Designing a minibinder against a DUF1493 domain-containing protein

This site on a DUF1493 domain-containing protein mixes acidic side chains with histidines, a few basic and hydrophobic residues, and glycine-containing loops. Polar groups are comfortable in water, so a binder that covers them must repay the cost of drying them with hydrogen bonds, salt bridges and close packing.

Target sequence: MKLAADLPDTPTLRELLQLLHEEIGLPEHKTISLKTAINADLGCNGADARHLMEALEERFGLELTDYDAYRYFQPAGNDPHLKRKAKGRESKVPLTIGMLYAAISSGHWDTQELEA

Starting minibinder, 73 residues: SKLERLKKFIEVIKKLVPGMDAIYEKRRKHHEKEHGGKFSEEEFKKEFRAFFMRRLNFLMDDEQLALFKELIQ

Here is the predicted structure of the unmutated complex.
């Protein structure tokens, strides 16, 4: 994988990138940065998102009480209440590698702090 | 057969995408652990194919995609 020159070179970030590669795969042809969104840019969704977040919690001891999967990821099987046009255009908040790194470094998910 | 096509699909993506072999084996180990004595190699391969298809355009560049489409048919 190609890494942006300004990525922090820390043991924690290296471990996070290894986990991301193992769980969802990181492209060889794209540059990875703290601004890379695992949902919008890497295609993580539904069941794979659930697996990834469980792995993050297990690997890093990350407290996920404030984490809301619907904020970032499409649910498996699509919400049956979605109107075809309107619901298909609802955007999810990008979940960046930087947000994951910050959450791991603090040990817990805080939606307001991570998205600020 | 469906199983033979599934095996071919997996062999092609392992060939075309660097590092996919390692991801396959790691996910296989997790799936085995999760299912215990109920593990099915065929069910795992189906899940892995679905995983890859969801990320096809994110994991492959244009040359890889073109070759993949040619080899899979």

The structures, and every gain, loss or tie, are computational estimates rather than measurements. Each round mutates the working design, the best binder so far. Target residues are labelled as such; all others are the binder's.

Round 1. p.Arg27Lys (helix 2) and p.Arg55Asn (helix 3) replace arginines that both pair with target Asp48 and hydrogen-bond to the backbone of target Glu23 and Ile24, respectively. With these in place, the binder appears to underperform the working design badly. No reliable pose emerges. Asparagine may lack the reach of Arg55, though neither mutation is tested alone.

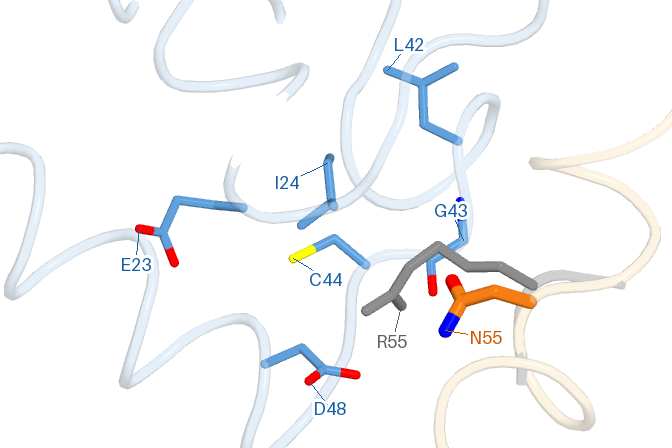
p.Arg55Asn overlaid on the earlier pose, with the old side chain gray, the new one orange, and target residues, including Ile24 and Asp48, blue. These views use one predicted model apiece and draw its polar contacts as dashes; the discussion ignores those that don't recur across predictions.

Round 2. In helix 2, p.Ile23Thr and p.His30Lys change residues that rest on target His21 and graze target Glu23, respectively. They are predicted to leave the binder holding on far less tightly. The complex cannot be placed with confidence; lost hydrophobic surface at position 23 is one possible cause.

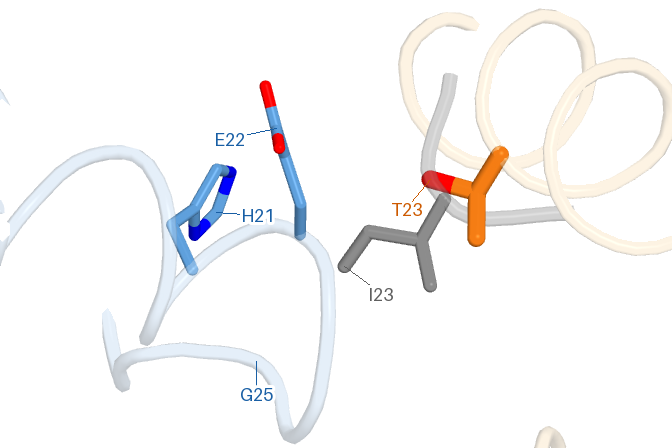
p.Ile23Thr overlaid on the earlier pose, near target His21, Glu22 and Gly25.

Round 3. p.Ile23Val shortens the side chain against target His21, and p.Glu34Asp shortens a helix 2 residue with no steady partner. This binder is predicted to bind much more strongly, and becomes the working design. Val23 packs against target Ile24, while Asp34 forms a salt bridge with target Arg50 and a hydrogen bond with target His51. Arg27 also gains bonds to target Glu23 and His51. Together, the shorter side chains may seat the helix better.

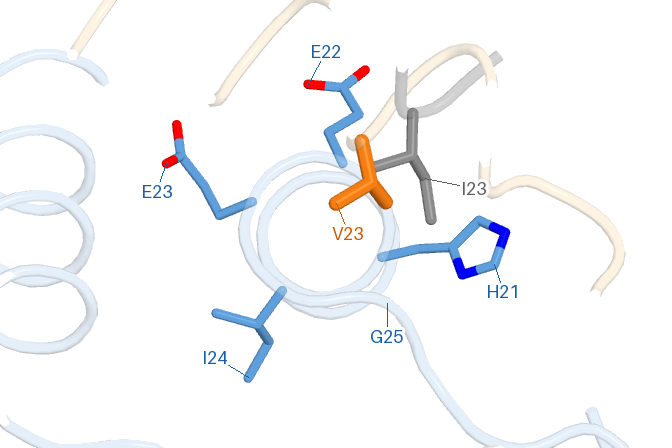
p.Ile23Val beside target His21 and Ile24.

Round 4. p.Val23Leu enlarges the residue on target Ile24, and p.Phe58Tyr adds a hydroxyl to the helix 3 ring covering target Asp41, Leu42 and Gly43. Relative to the working design, the pair seems to strongly disfavor the modelled complex. Leu23 only brushes target Glu22 and Glu23, and Tyr58 loses target Asp41. Leucine may fit poorly where valine sits.

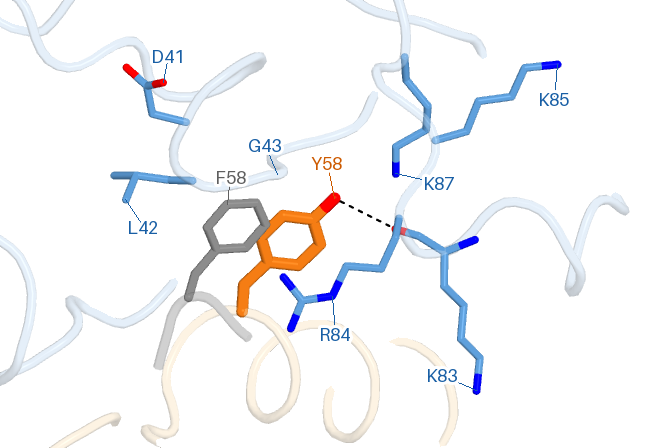
p.Phe58Tyr beside target Asp41, Leu42 and Gly43.

Round 5. p.Leu59Ser (helix 3) and p.Asp61Gln (the following loop) alter residues lying against target Gly25 and His29, respectively. Predicted binding trails far behind that of the working design. No dependable pose results. Glycine leaves backbone open to packing, and serine may be too small and polar to cover it.

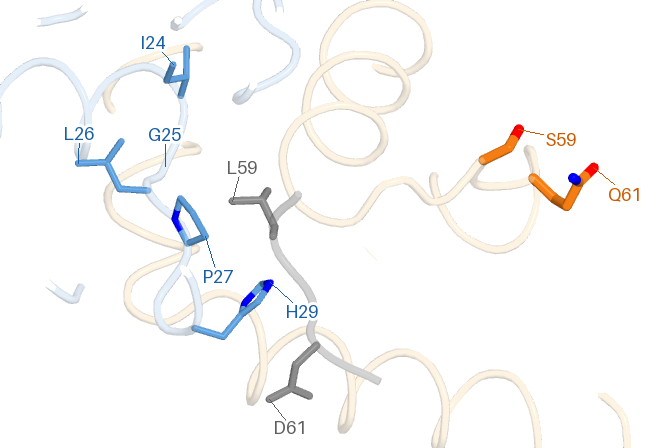
p.Leu59Ser and p.Asp61Gln overlaid on the earlier pose, near target Gly25 and His29.

Round 6. p.Lys26Thr replaces a helix 2 lysine that touches target Glu22 and pairs with target Glu23; p.Asp61Ser changes the residue on target His29. With both in place, the modelled binder appears to outbind the working design, and both are kept. Thr26 lies against both glutamates and hydrogen-bonds to the backbone of target Glu22, while Ser61 still meets target His29. His30 and Arg54 gain packing against target Glu23 and Asn45, respectively, although Arg27 loses target Glu23 and His51. A short hydrogen-bonding side chain may cost less to immobilize than lysine.

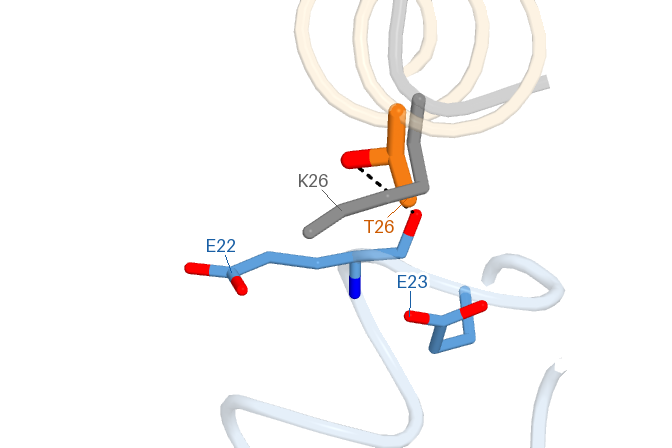
p.Lys26Thr beside target Glu22 and Glu23.

Round 7. p.Thr26Arg replaces that threonine, and p.Arg55Val replaces an arginine now bonded to the backbone of target Ile24, Gly25 and Leu42. They are expected to leave binding much looser. No trustworthy pose is found. Valine's side chain cannot donate hydrogen bonds, which plausibly contributes.

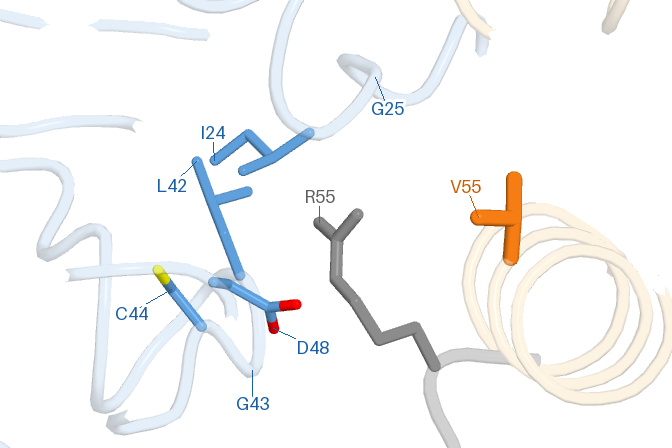
p.Arg55Val overlaid on the earlier pose, near target Ile24, Gly25 and Leu42.

Round 8. p.Val23Gln changes the residue against target Glu22 and Ile24, and p.Leu59Phe the one on target Gly25. This binder is computed to bind much more weakly. Gln23 hydrogen-bonds to the backbone of target His21 and Glu22, and Phe59 stays on target Gly25, but Thr26, His30 and Phe51 each lose packing. The larger side chains may nudge their neighbors away.

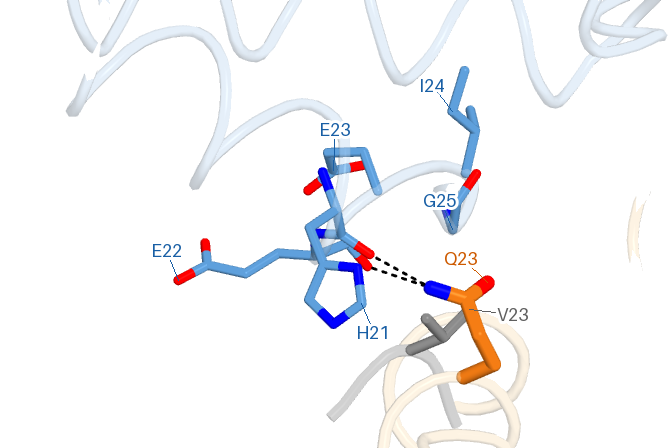
p.Val23Gln beside target His21, Glu22 and Ile24.

Round 9. In helix 2, p.Ala22Thr enlarges a residue just brushing target Glu22, and p.Glu32Ile changes one with no steady contact. The pair seems to favor complex formation in the prediction, and joins the working design. Thr22 now rests against target Glu22, while Ile32 remains without a partner. The added packing may help, though an indirect effect of Ile32, such as reduced negative charge, is also possible.

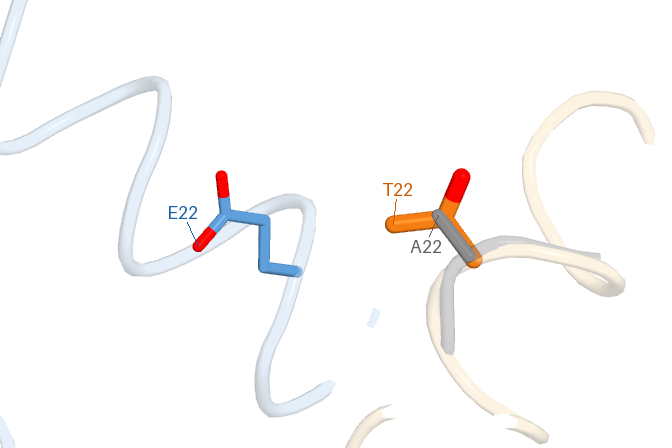
p.Ala22Thr beside target Glu22.

Round 10. p.Pro18Lys replaces a loop proline on target Glu28, while p.Phe58Tyr modifies the ring over target Asp41, Leu42 and Gly43. Computed binding falls far short of the working design's. Tyr58 keeps those partners, but Lys18 finds none, and Val23 leaves target Ile24. Proline's rigidity may help position the loop and adjoining helix.

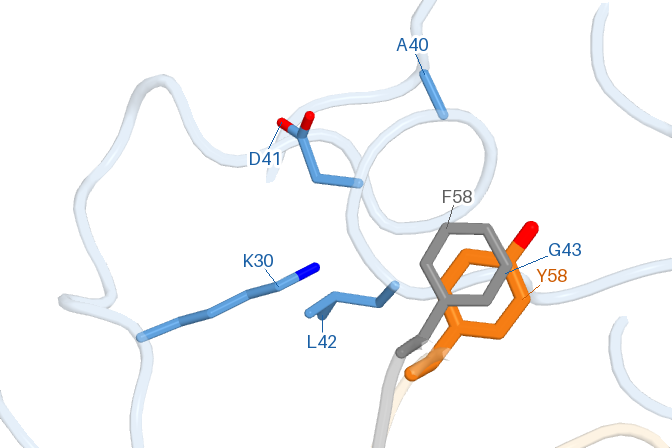
p.Phe58Tyr with target Asp41, Leu42 and Gly43.

Round 11. p.Gly19Tyr replaces a loop glycine grazing target His21, and p.Thr26Tyr the threonine bonded to the backbone of target Glu22. With these in place, the binder appears to greatly underperform the working design. Tyr19 reaches target His21 and Gly25, and Tyr26 hydrogen-bonds to target Glu22, yet Pro18, Thr22 and Val23 lose packing. The bulky rings probably make their contacts at their neighbors' expense.

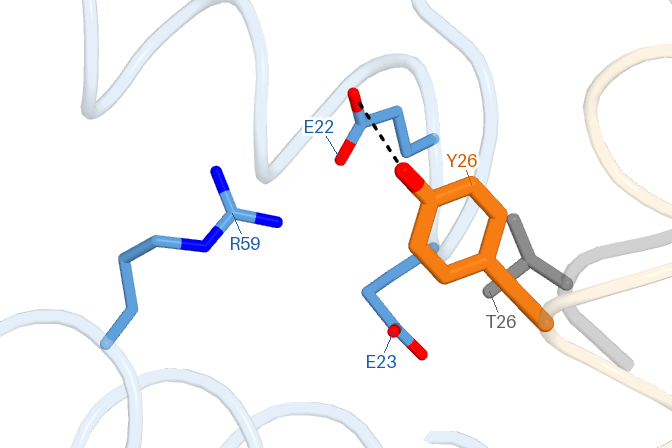
p.Thr26Tyr beside target Glu22, Glu23 and Arg59.

Round 12. p.Phe39Tyr changes a loop residue without steady target contact, and p.Phe58Tyr again alters the ring on target Asp41, Leu42 and Gly43. They are predicted to leave binding about as tight, and are not kept. Contacts are unchanged. Tyrosine thus seems tolerated at position 58, which points to Leu23 and Lys18 as the likelier liabilities in rounds 4 and 10.

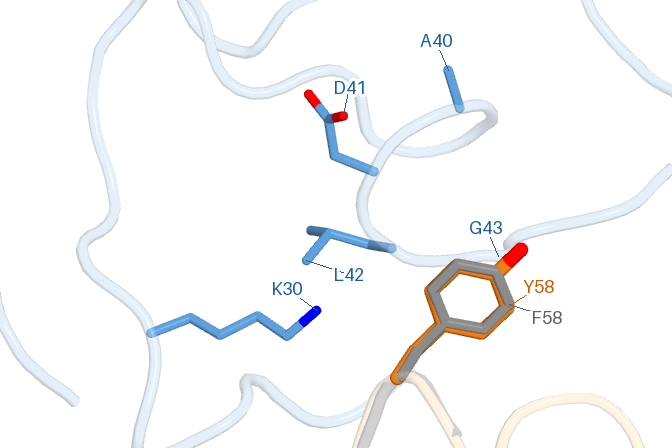
p.Phe58Tyr near target Lys30, Asp41, Leu42 and Gly43.

Round 13. In helix 2, p.Arg27Gln removes the charge paired with target Asp48, and p.His35Asn changes a residue with no lasting contact. This binder is predicted to bind about as strongly as the working design, which stays. Gln27 hydrogen-bonds to the backbone of target Glu23, perhaps offsetting the lost salt bridge.

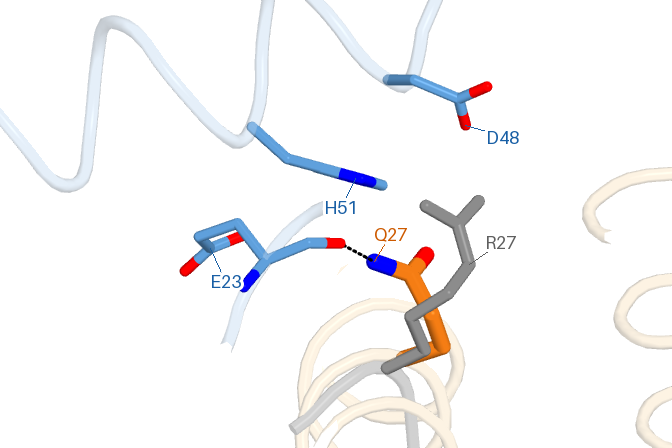
p.Arg27Gln beside target Glu23, Asp48 and His51.

Round 14. p.Pro18Asn and p.Thr22Lys replace the residues against target Glu28 and Glu22, respectively. Relative to the working design, they seem to sharply disfavor the modelled complex. Lys22 keeps its contact without forming a salt bridge, Asn18 has no steady partner, and Arg55 and Phe58 lose some packing. Again, the missing proline is a plausible cause.

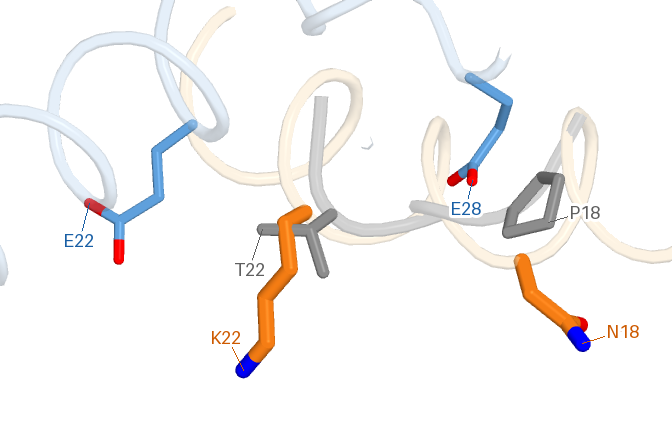
p.Thr22Lys and p.Pro18Asn with target Glu22 and Glu28.

Round 15. p.Phe58Glu replaces the ring on target Asp41, Leu42 and Gly43, and p.Ser61Asn the serine on target His29. Expected binding lags far behind that of the working design. The pose is uncertain, but glutamate would remove a flat packing surface and could repel target Asp41.

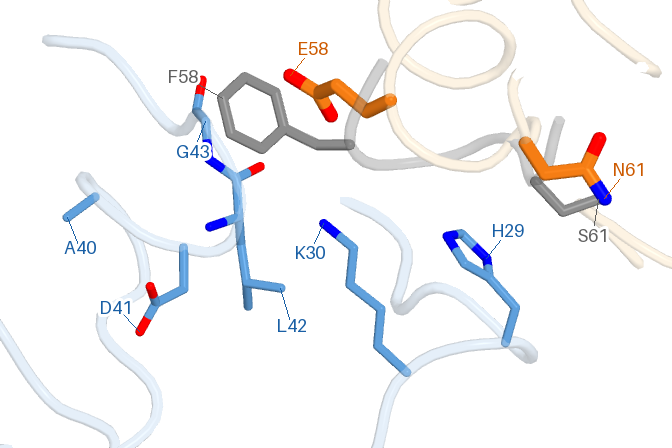
p.Phe58Glu and p.Ser61Asn overlaid on the earlier pose, near target His29 and Asp41.

Round 16. In helix 3, p.Arg54Gln replaces an arginine bonded to target Asn45 and Asp48, and p.Leu59Val shortens the residue on target Gly25. With both in place, the binder appears to fall well below the working design. No convincing pose emerges. Lost charge pairing, shorter hydrophobic reach or both could be responsible.

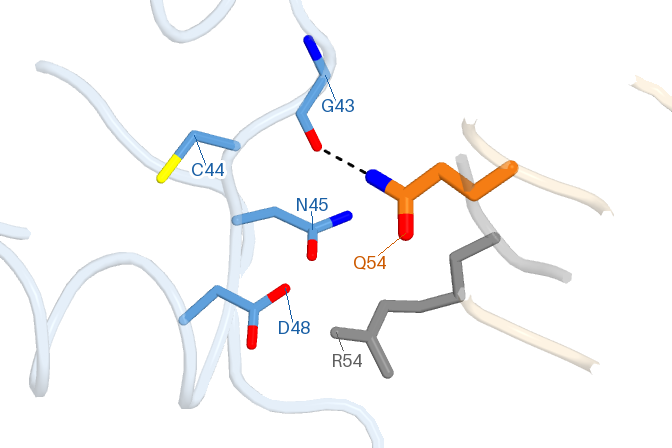
p.Arg54Gln with target Asn45 and Asp48.

Round 17. p.Arg27Lys changes a partner of target Asp48, and p.Asp34Tyr the residue bonded to target Arg50 and His51. They are predicted to leave binding less tight. Lys27 turns to the backbone of target Glu23, while Tyr34 leans on target His51 and hydrogen-bonds to target Glu54. Since round 13 tolerates a similar shift at position 27, the lost bridge to target Arg50 is the likelier cost.

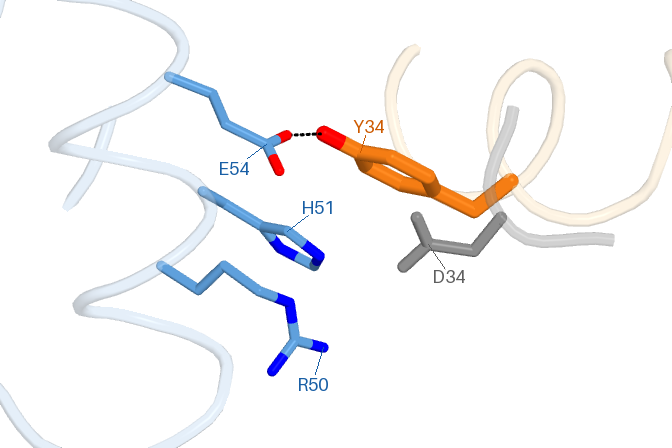
p.Asp34Tyr beside target Arg50, His51 and Glu54.

Round 18. p.Thr26Asn changes the residue on target Glu22 and Glu23, and p.Phe58Ile the ring over target Asp41, Leu42 and Gly43. This binder is computed to bind far more weakly. No reliable pose is available to explain why, though branched isoleucine may be a poor substitute for a flat ring.

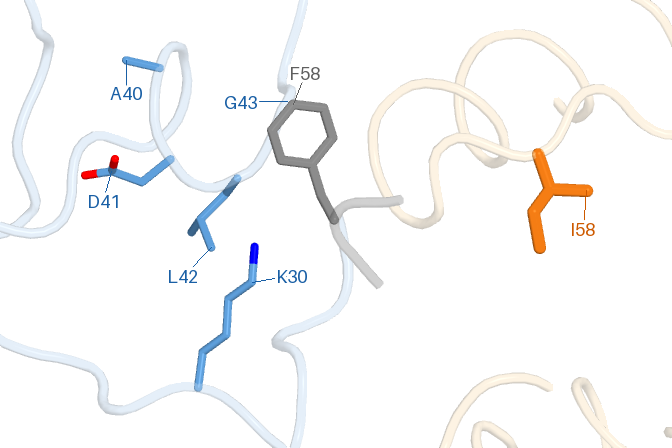
p.Phe58Ile overlaid on the earlier pose, near target Asp41, Leu42 and Gly43.

The best design overall comes from round 9 and is predicted to bind far better than the start, with a confidently modelled interface. It carries p.Ala22Thr, p.Ile23Val, p.Lys26Thr, p.Glu32Ile, p.Glu34Asp and p.Asp61Ser.

Final sequence: SKLERLKKFIEVIKKLVPGMDTVYETRRKHHIKDHGGKFSEEEFKKEFRAFFMRRLNFLMSDEQLALFKELIQ

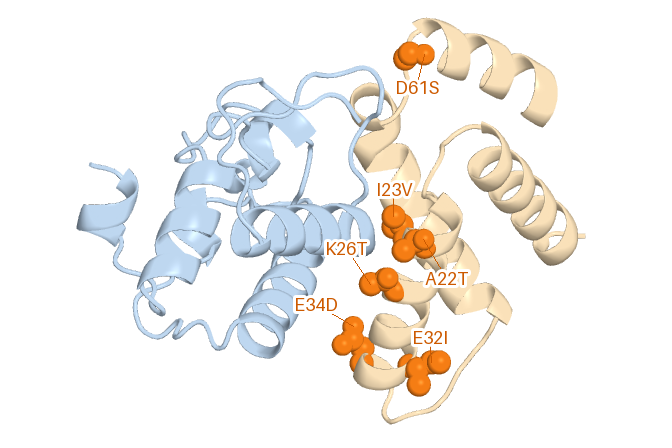
The final complex, with the target pale blue, the binder pale orange and side chains that differ from the start as orange spheres.

Because mutations come in pairs, preferences at single positions remain inferences. On helix 2, the predictions favor compact side chains: Thr22, Val23 and Thr26 against target Glu22 through Ile24, and Asp34 facing target Arg50 and His51. On helix 3, they favor Arg54 for target Asn45 and Asp48, Arg55 for the target's backbone, an aromatic ring at position 58 over target Asp41 through Gly43, and Leu59 on target Gly25. They also favor keeping Pro18 against target Glu28, while position 27 tolerates glutamine. They argue against bulk at positions 19 and 26, longer or polar replacements for Val23, and shortening the helix 3 contact residues. New hydrogen bonds do not appear to pay when they disturb the surrounding packing.